The starting design is an 83-residue minibinder that lays its second and third helices against the strands and loops of a bacterial HigB family toxin from a type II toxin-antitoxin system. All structures and outcomes described here are computed, and none has been tested experimentally.

Target sequence: MNIAGKNLLDEFKKKHADASKWIDNWVADVEGSTWKTPQDIKDKYRSVDFLSNNKVIFDVKGNRYRLEVVVAYNTGSVLVKRIGTHAEYDKWEN

Starting binder sequence: SKAYALKVKVDKAVKKAKKATTDEEAEKTVFLMNNLAKTAGQLSAASDSPGEKAFLSNLLQMLIQATKDLLVKEDAAQAARSQ

Structure prediction before any mutation:
């Protein structure tokens, strides 16, 4: 998958060092993966929410953080939209 | 033909991607091009014509490249706002 919005992840890692390894592993996994359907994501990520308009929410470090992305399955791209704490996630509009 | 009708939509979407200036426009255009790419794959799978399959494959490649170019531009815009 081609990934965009890495700057948001880099800024988040500066503020939340405990997420850094998970995020780095996630980025490497995305770049090395070919996600054609939501099932391809489910095969590797057991705790993930699928929303309308191809939005996908990942649990980061268990229940501590949330990563919101848009997955363009047919062009092979992932756009990072938001990353934040669980409390911030509860306030996001979807 | 359905393939030619798709080409018209692809050409418009690629132009929209080149003109996108906001995060909202970029996201909507990524979504639009993804849906057009799905249609190209569906038409290709239903076609028995090697020429039509090649035409649809070219449309898919145009959409893939336009999406990559749009996301490079979006990353540059995000980086500029963070400085």
């Amino acid at each position: 998958m081609n990934i965009a919005g890495k700057n948001l992840l880099d800024e988040f890692k500066k503020k939340h060092a405990d997420a850094s390894k998970w995020i780095d592993n996630w980025v490497a996994d995305v770049e090395g993966s070919t996600w054609k359907t939501p099932q391809d994501i489910k095969d590797k990520y057991r705790s993930v929410d699928f929303l309308s308009n191809n939005k996908v929410i990942f649990d980061v470090k268990g229940n501590r953080y949330r990563l919101e992305v848009v997955v363009a399955y047919n062009t092979g791209s992932v756009l990072v939209k938001r990353i934040g704490t669980h409390a911030e996630y509860d306030k996001w509009e979807n | 033909s359905k393939a030619y009708a798709l080409k018209v939509k692809v050409d418009k979407a690629v132009k929209k991607a080149k003109k996108a200036t906001t995060d909202e426009e970029a996201e909507k255009t990524v979504f639009l091009m993804n849906n057009l790419a799905k249609t190209a794959g569906q038409l290709s799978a239903a076609s028995d014509s090697p020429g039509e399959k090649a035409f649809l494959s070219n449309l898919l490649q145009m959409l893939i490249q336009a999406t990559k170019d749009l996301l490079v531009k979006e990353d540059a815009a995000q980086a500029a706002r963070s400085q």

On binder helix 2, Glu27 forms a salt bridge with target Lys81, and Phe31 rests against target Asn53. Binder Asn34 hydrogen bonds to the target loop at Tyr73 and Asn74, with Ala37 and Lys38 of the same helix alongside. Helix 3 runs past target Thr75 and Ala4 to the target helix bearing Asn7 and Glu11. Every edit is made in the binder, on the best design so far, called the current lead.

With Leu71→Phe, predicted binding is preserved. This helix 3 leucine touches target Ala4, whereas the ring spreads across Asn2 to Ala4 and Ser77 to Leu79. Binder Gln78 also gains contact with target Leu8, but binder Thr67 loses target Thr75. The wider footprint brings no net advantage, and leucine stays.

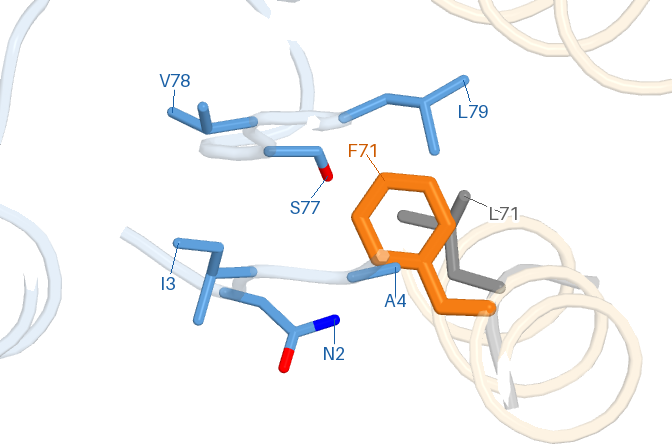
Leu71→Phe, with the old side chain in gray, the new in orange, and target Asn2 to Ala4 and Ser77 to Leu79 in blue. Each close-up shows one of several predicted models, with close polar atoms joined by dashes; only those that persist from model to model count as bonds in the text.

Asn34→Leu + Lys38→Met greatly weakens predicted binding, and the mutant cannot be placed reliably on the target. Both original residues meet target Asn74. Leucine cannot make the side-chain hydrogen bonds of Asn34, a plausible cause, although the two edits are not separated.

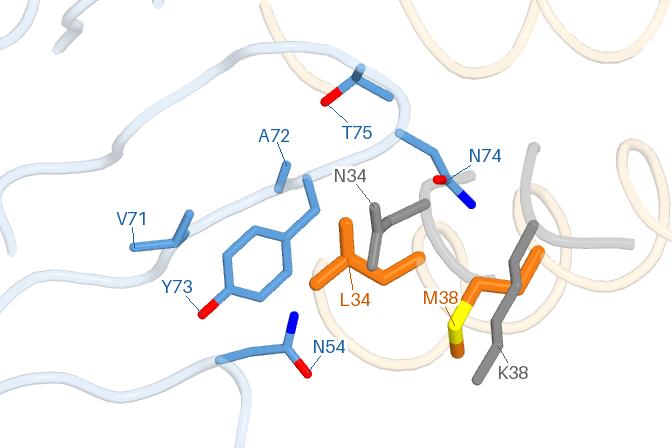
Asn34→Leu + Lys38→Met, with target Asn54 and Val71 to Thr75.

The Ala79→Met mutant is expected to bind about as tightly as the current lead. Near the end of helix 3, alanine only grazes target Asn7. Methionine settles against it, but the hydrogen bond from binder Ser82 to target Glu11 disappears, perhaps offsetting the gain.

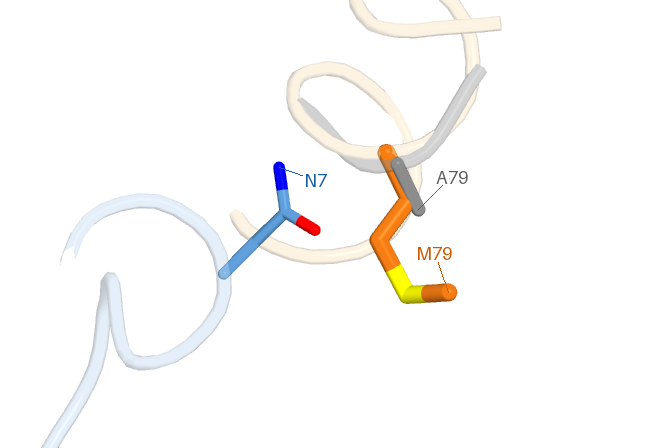
Ala79→Met beside target Asn7.

If Lys68→Arg is made, the current lead is matched in predicted binding. On helix 3, arginine turns a glancing contact with target Asn2 into packing and a hydrogen bond. That bond may do little more than replace one with water, and lysine is retained.

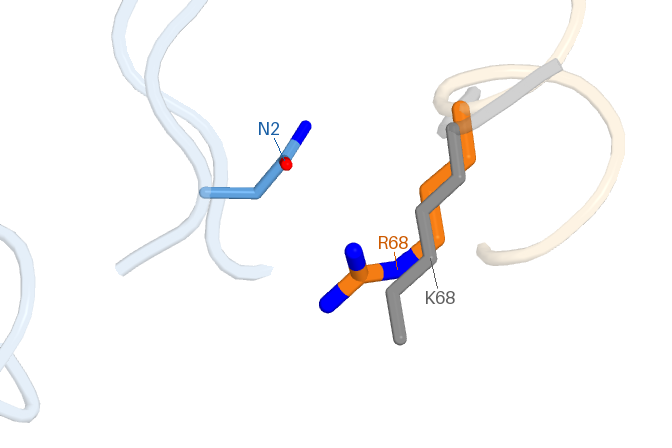
Lys68→Arg beside target Asn2.

The Ala37→Gly + Leu71→Phe mutant, set against the current lead, is modelled as an equivalent binder. The ring again covers the target strands, while glycine, lacking a methyl group, nearly loses touch with target Asn74. Binder Thr67 and Ser82 also give up their respective contacts with target Thr75 and Glu11.

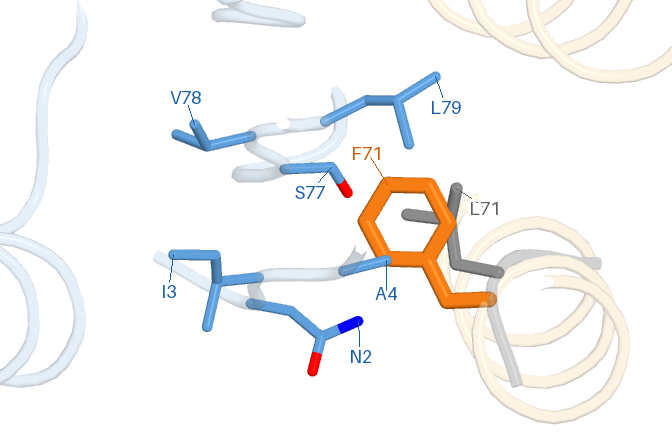
The Leu71→Phe edit of this pair, with target Asn2 to Ala4 and Ser77 to Leu79.

Predicted binding is impaired by Ala79→Ser. Both side chains merely brush target Asn7, so the contacts do not explain the decline. Serine's lower helix propensity may contribute.

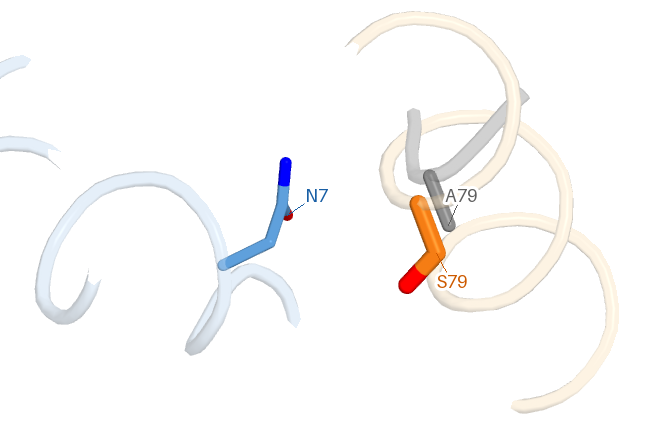
Ala79→Ser beside target Asn7.

Asn34→Met + Leu71→Glu sharply weakens computed binding and leaves no dependable bound arrangement. Methionine removes the amide that bonds to the target loop, and glutamate puts a charge where leucine met the nonpolar target Ala4. Either or both could be responsible.

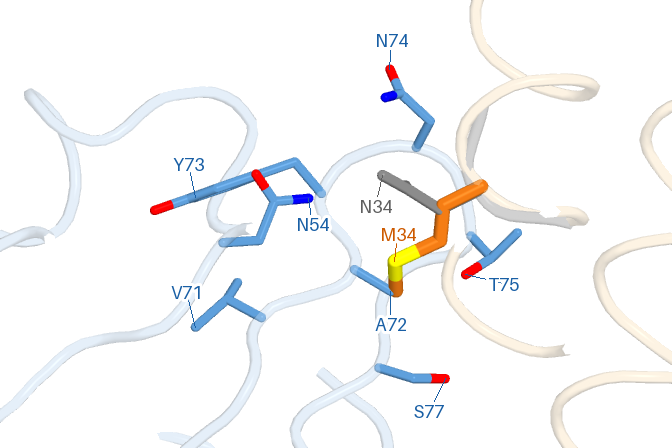
Asn34→Met, with the mutant laid onto the earlier design's pose, near target Asn54, Val71 to Thr75 and Ser77.

The Ala79→Gln mutant has about the same predicted affinity as the current lead. Like alanine, glutamine scarcely reaches target Asn7. It is polar but comfortable in a helix, which suggests that helix preference matters more here than polarity.

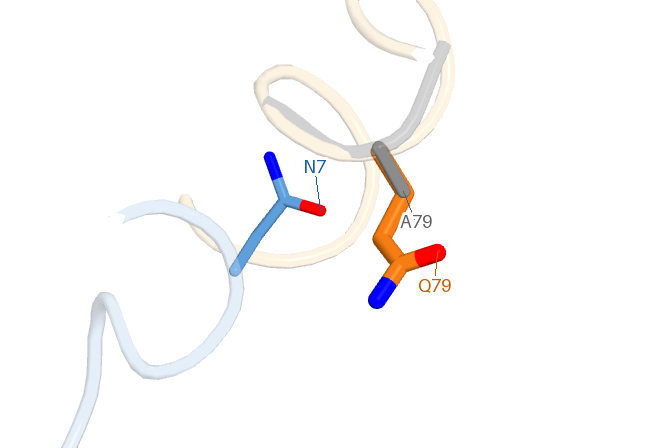
Ala79→Gln beside target Asn7.

If Asp75→Gln is introduced, the current lead remains the better predicted binder. From helix 3, aspartate lies against target Ala4 and hydrogen bonds to the backbone of Gly5. Glutamine loses that bond and only skims target Ile3 to Asn7, so the short carboxylate probably suits this backbone better than a longer, neutral amide.

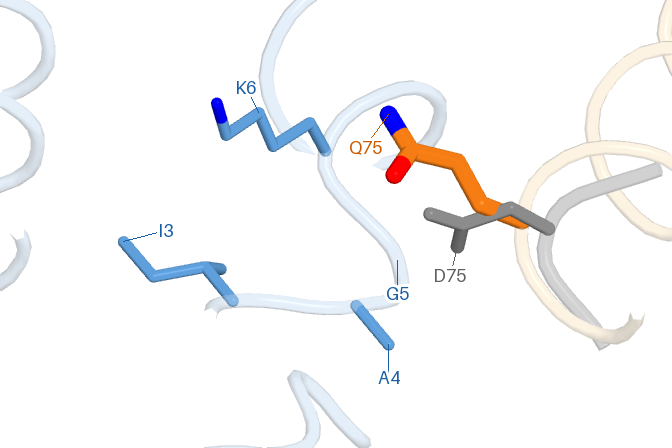
Asp75→Gln, with target Ile3, Ala4, Gly5 and Lys6.

Set against the current lead, the Asn34→Tyr mutant is predicted to be a far weaker binder, with no well-defined position on the target. This single edit shows that position 34 is sensitive in its own right. A bulky ring probably cannot fit where asparagine bonds to target Tyr73 and Asn74.

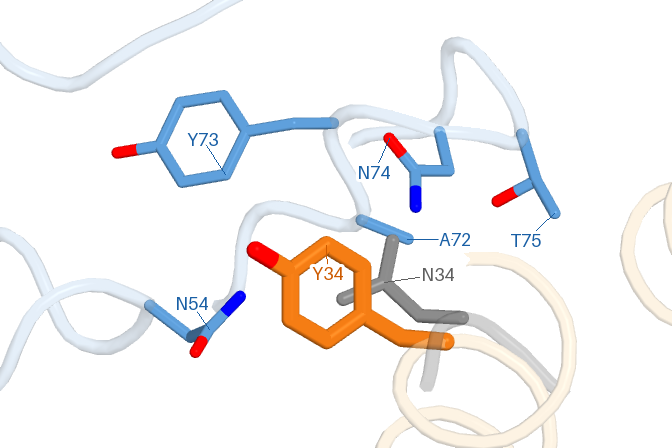
Asn34→Tyr, with target Asn54 and Ala72 to Thr75.

Predicted binding is improved by Gly41→Lys, and this mutant replaces the starting design as the current lead. Glycine makes no lasting target contact, whereas lysine reaches from helix 2 to lie along target Asn74 and hydrogen bond to its backbone. This added hold on the loop, perhaps with a steadier helix, appears to outweigh the lost packing between binder Asn34 and target Asn74.

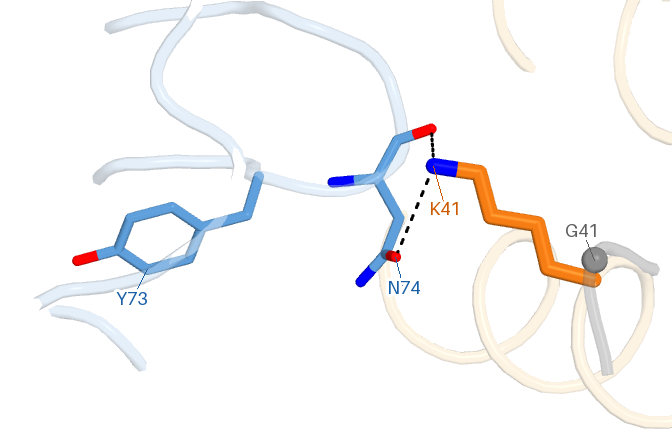
Gly41→Lys, with target Tyr73 and Asn74.

Phe31→Ile strengthens modelled binding and is carried forward. In the Lys41 design, the phenylalanine lies against target Asn53 and Asn54. Isoleucine keeps Asn54 and exchanges Asn53 for Val70, a nonpolar strand residue that is probably a better partner for a branched aliphatic side chain.

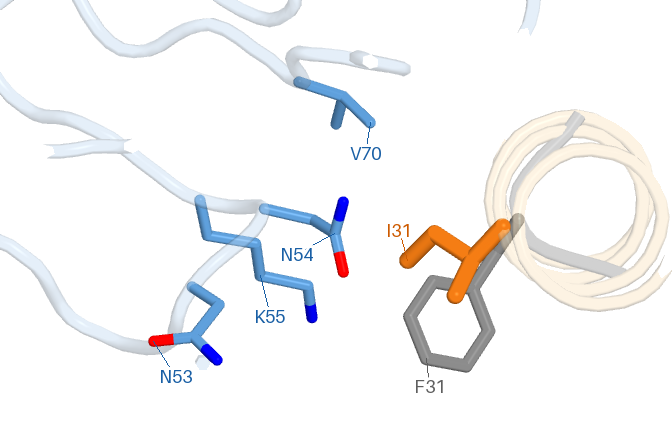
Phe31→Ile, with target Asn53, Asn54, Lys55 and Val70.

The Asn34→Asp + Lys73→Gln mutant is computed to bind about as tightly as the current lead, and is not kept. Aspartate retains the backbone bonds to target Tyr73 and Asn74, drops the bond to the Asn74 side chain, and adds bonds to Asn54 and the Thr75 backbone. Binder position 73, on helix 3, has no stable target contact in either form. The contacts do not explain why the richer network yields no gain.

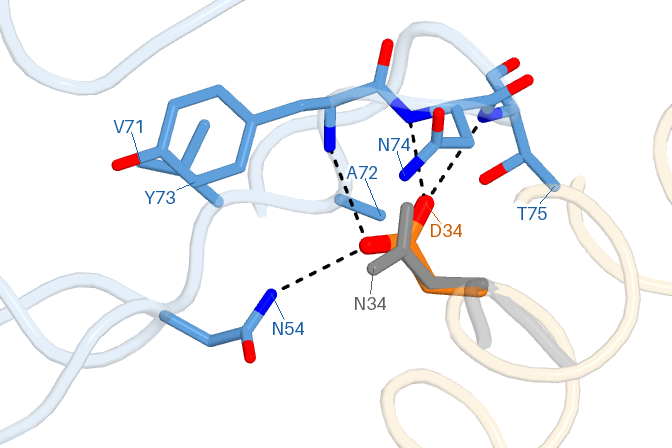
The Asn34→Asp edit of this pair, with target Asn54 and Val71 to Thr75.

If Glu27→Gly + Lys38→Thr is made, the current lead is expected to remain the stronger binder. In that lead, Glu27 forms salt bridges with target Lys55 and Lys81, and glycine forfeits both. Binder Thr38 and Lys41 gain hydrogen bonds to target Asn74, while binder Asn34 loses one. The missing charge pairs are a likely cause, though neither edit is tested alone.

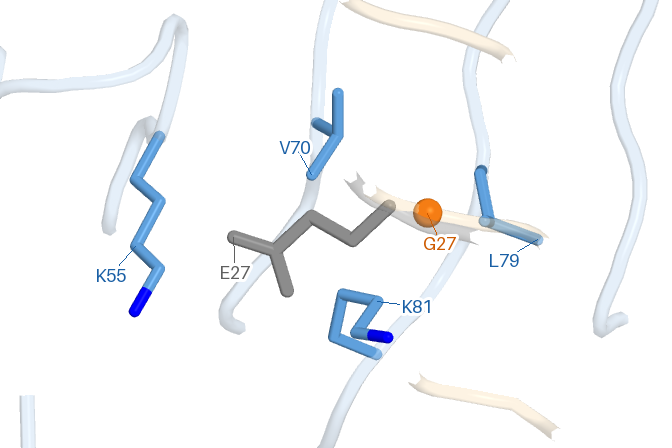
Glu27→Gly, with target Lys55, Val70, Leu79 and Lys81.

The Leu71→Phe mutant, now set against a lead carrying Ile31 and Lys41, is again an equivalent binder in prediction. Leucine here already touches target Ala4 and Leu79. The ring extends to their neighbours, and binder Ser82 gains a bond to target Glu11, but leucine seems sufficient for this patch and is kept.

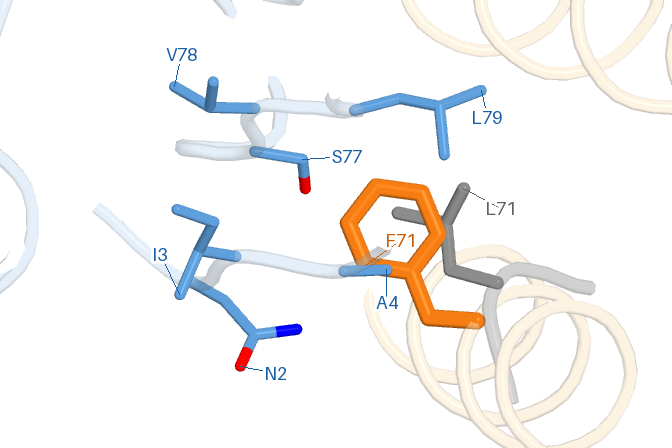
Leu71→Phe, with target Asn2 to Ala4 and Ser77 to Leu79.

With Asn34→Asp + Glu74→Val, predicted binding is improved, and both edits enter the current lead. Aspartate again bonds to target Asn54 and the backbone of Tyr73 to Thr75, as befits a carboxylate facing backbone amides. On helix 3, valine only grazes target Leu79, as glutamate did. Removing a charge near that leucine may help, but the contacts do not show why this pair fares better than Asn34→Asp + Lys73→Gln, and neither edit can take sole credit.

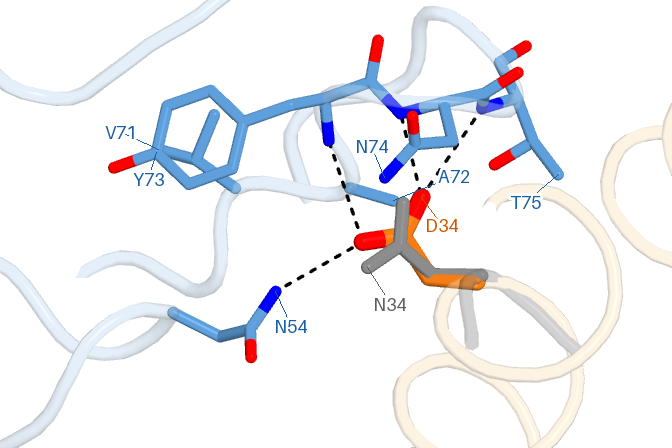
The Asn34→Asp edit of this pair, with target Asn54 and Val71 to Thr75.

The best design of the series therefore carries Phe31→Ile + Asn34→Asp + Gly41→Lys + Glu74→Val. It is predicted to bind far better than the starting design, with a confidently modelled interface.

Final binder sequence: SKAYALKVKVDKAVKKAKKATTDEEAEKTVILMDNLAKTAKQLSAASDSPGEKAFLSNLLQMLIQATKDLLVKVDAAQAARSQ

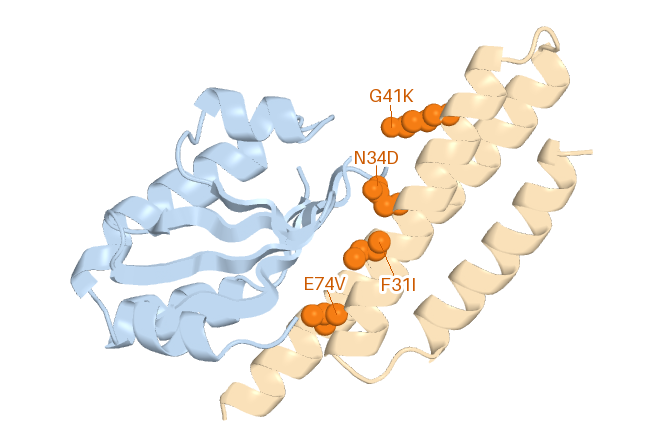
The final complex, with the target in pale blue, the binder in pale orange and the side chains that differ from the start as orange spheres.

The predictions favor a binder that holds the target loop from Tyr73 to Thr75 by its backbone, using a short hydrogen-bonding side chain, asparagine or aspartate, at position 34 and a lysine at 41. Aspartate comes out ahead only in the mutant that also has valine at binder position 74. Around this centre, they favor isoleucine at 31 against target Val70, aspartate at 75 for the target Gly5 backbone, and probably glutamate at 27 for target Lys55 and Lys81. Leucine and phenylalanine serve equally at 71, over target Ala4 and Leu79. The changes to avoid are bulky or nonpolar residues at 34, glutamine at 75 and serine at 79, and, on the evidence of paired edits only, glycine at 27 and glutamate at 71. Larger side chains at 68, 71 and 79 can add contacts but bring no predicted gain in affinity.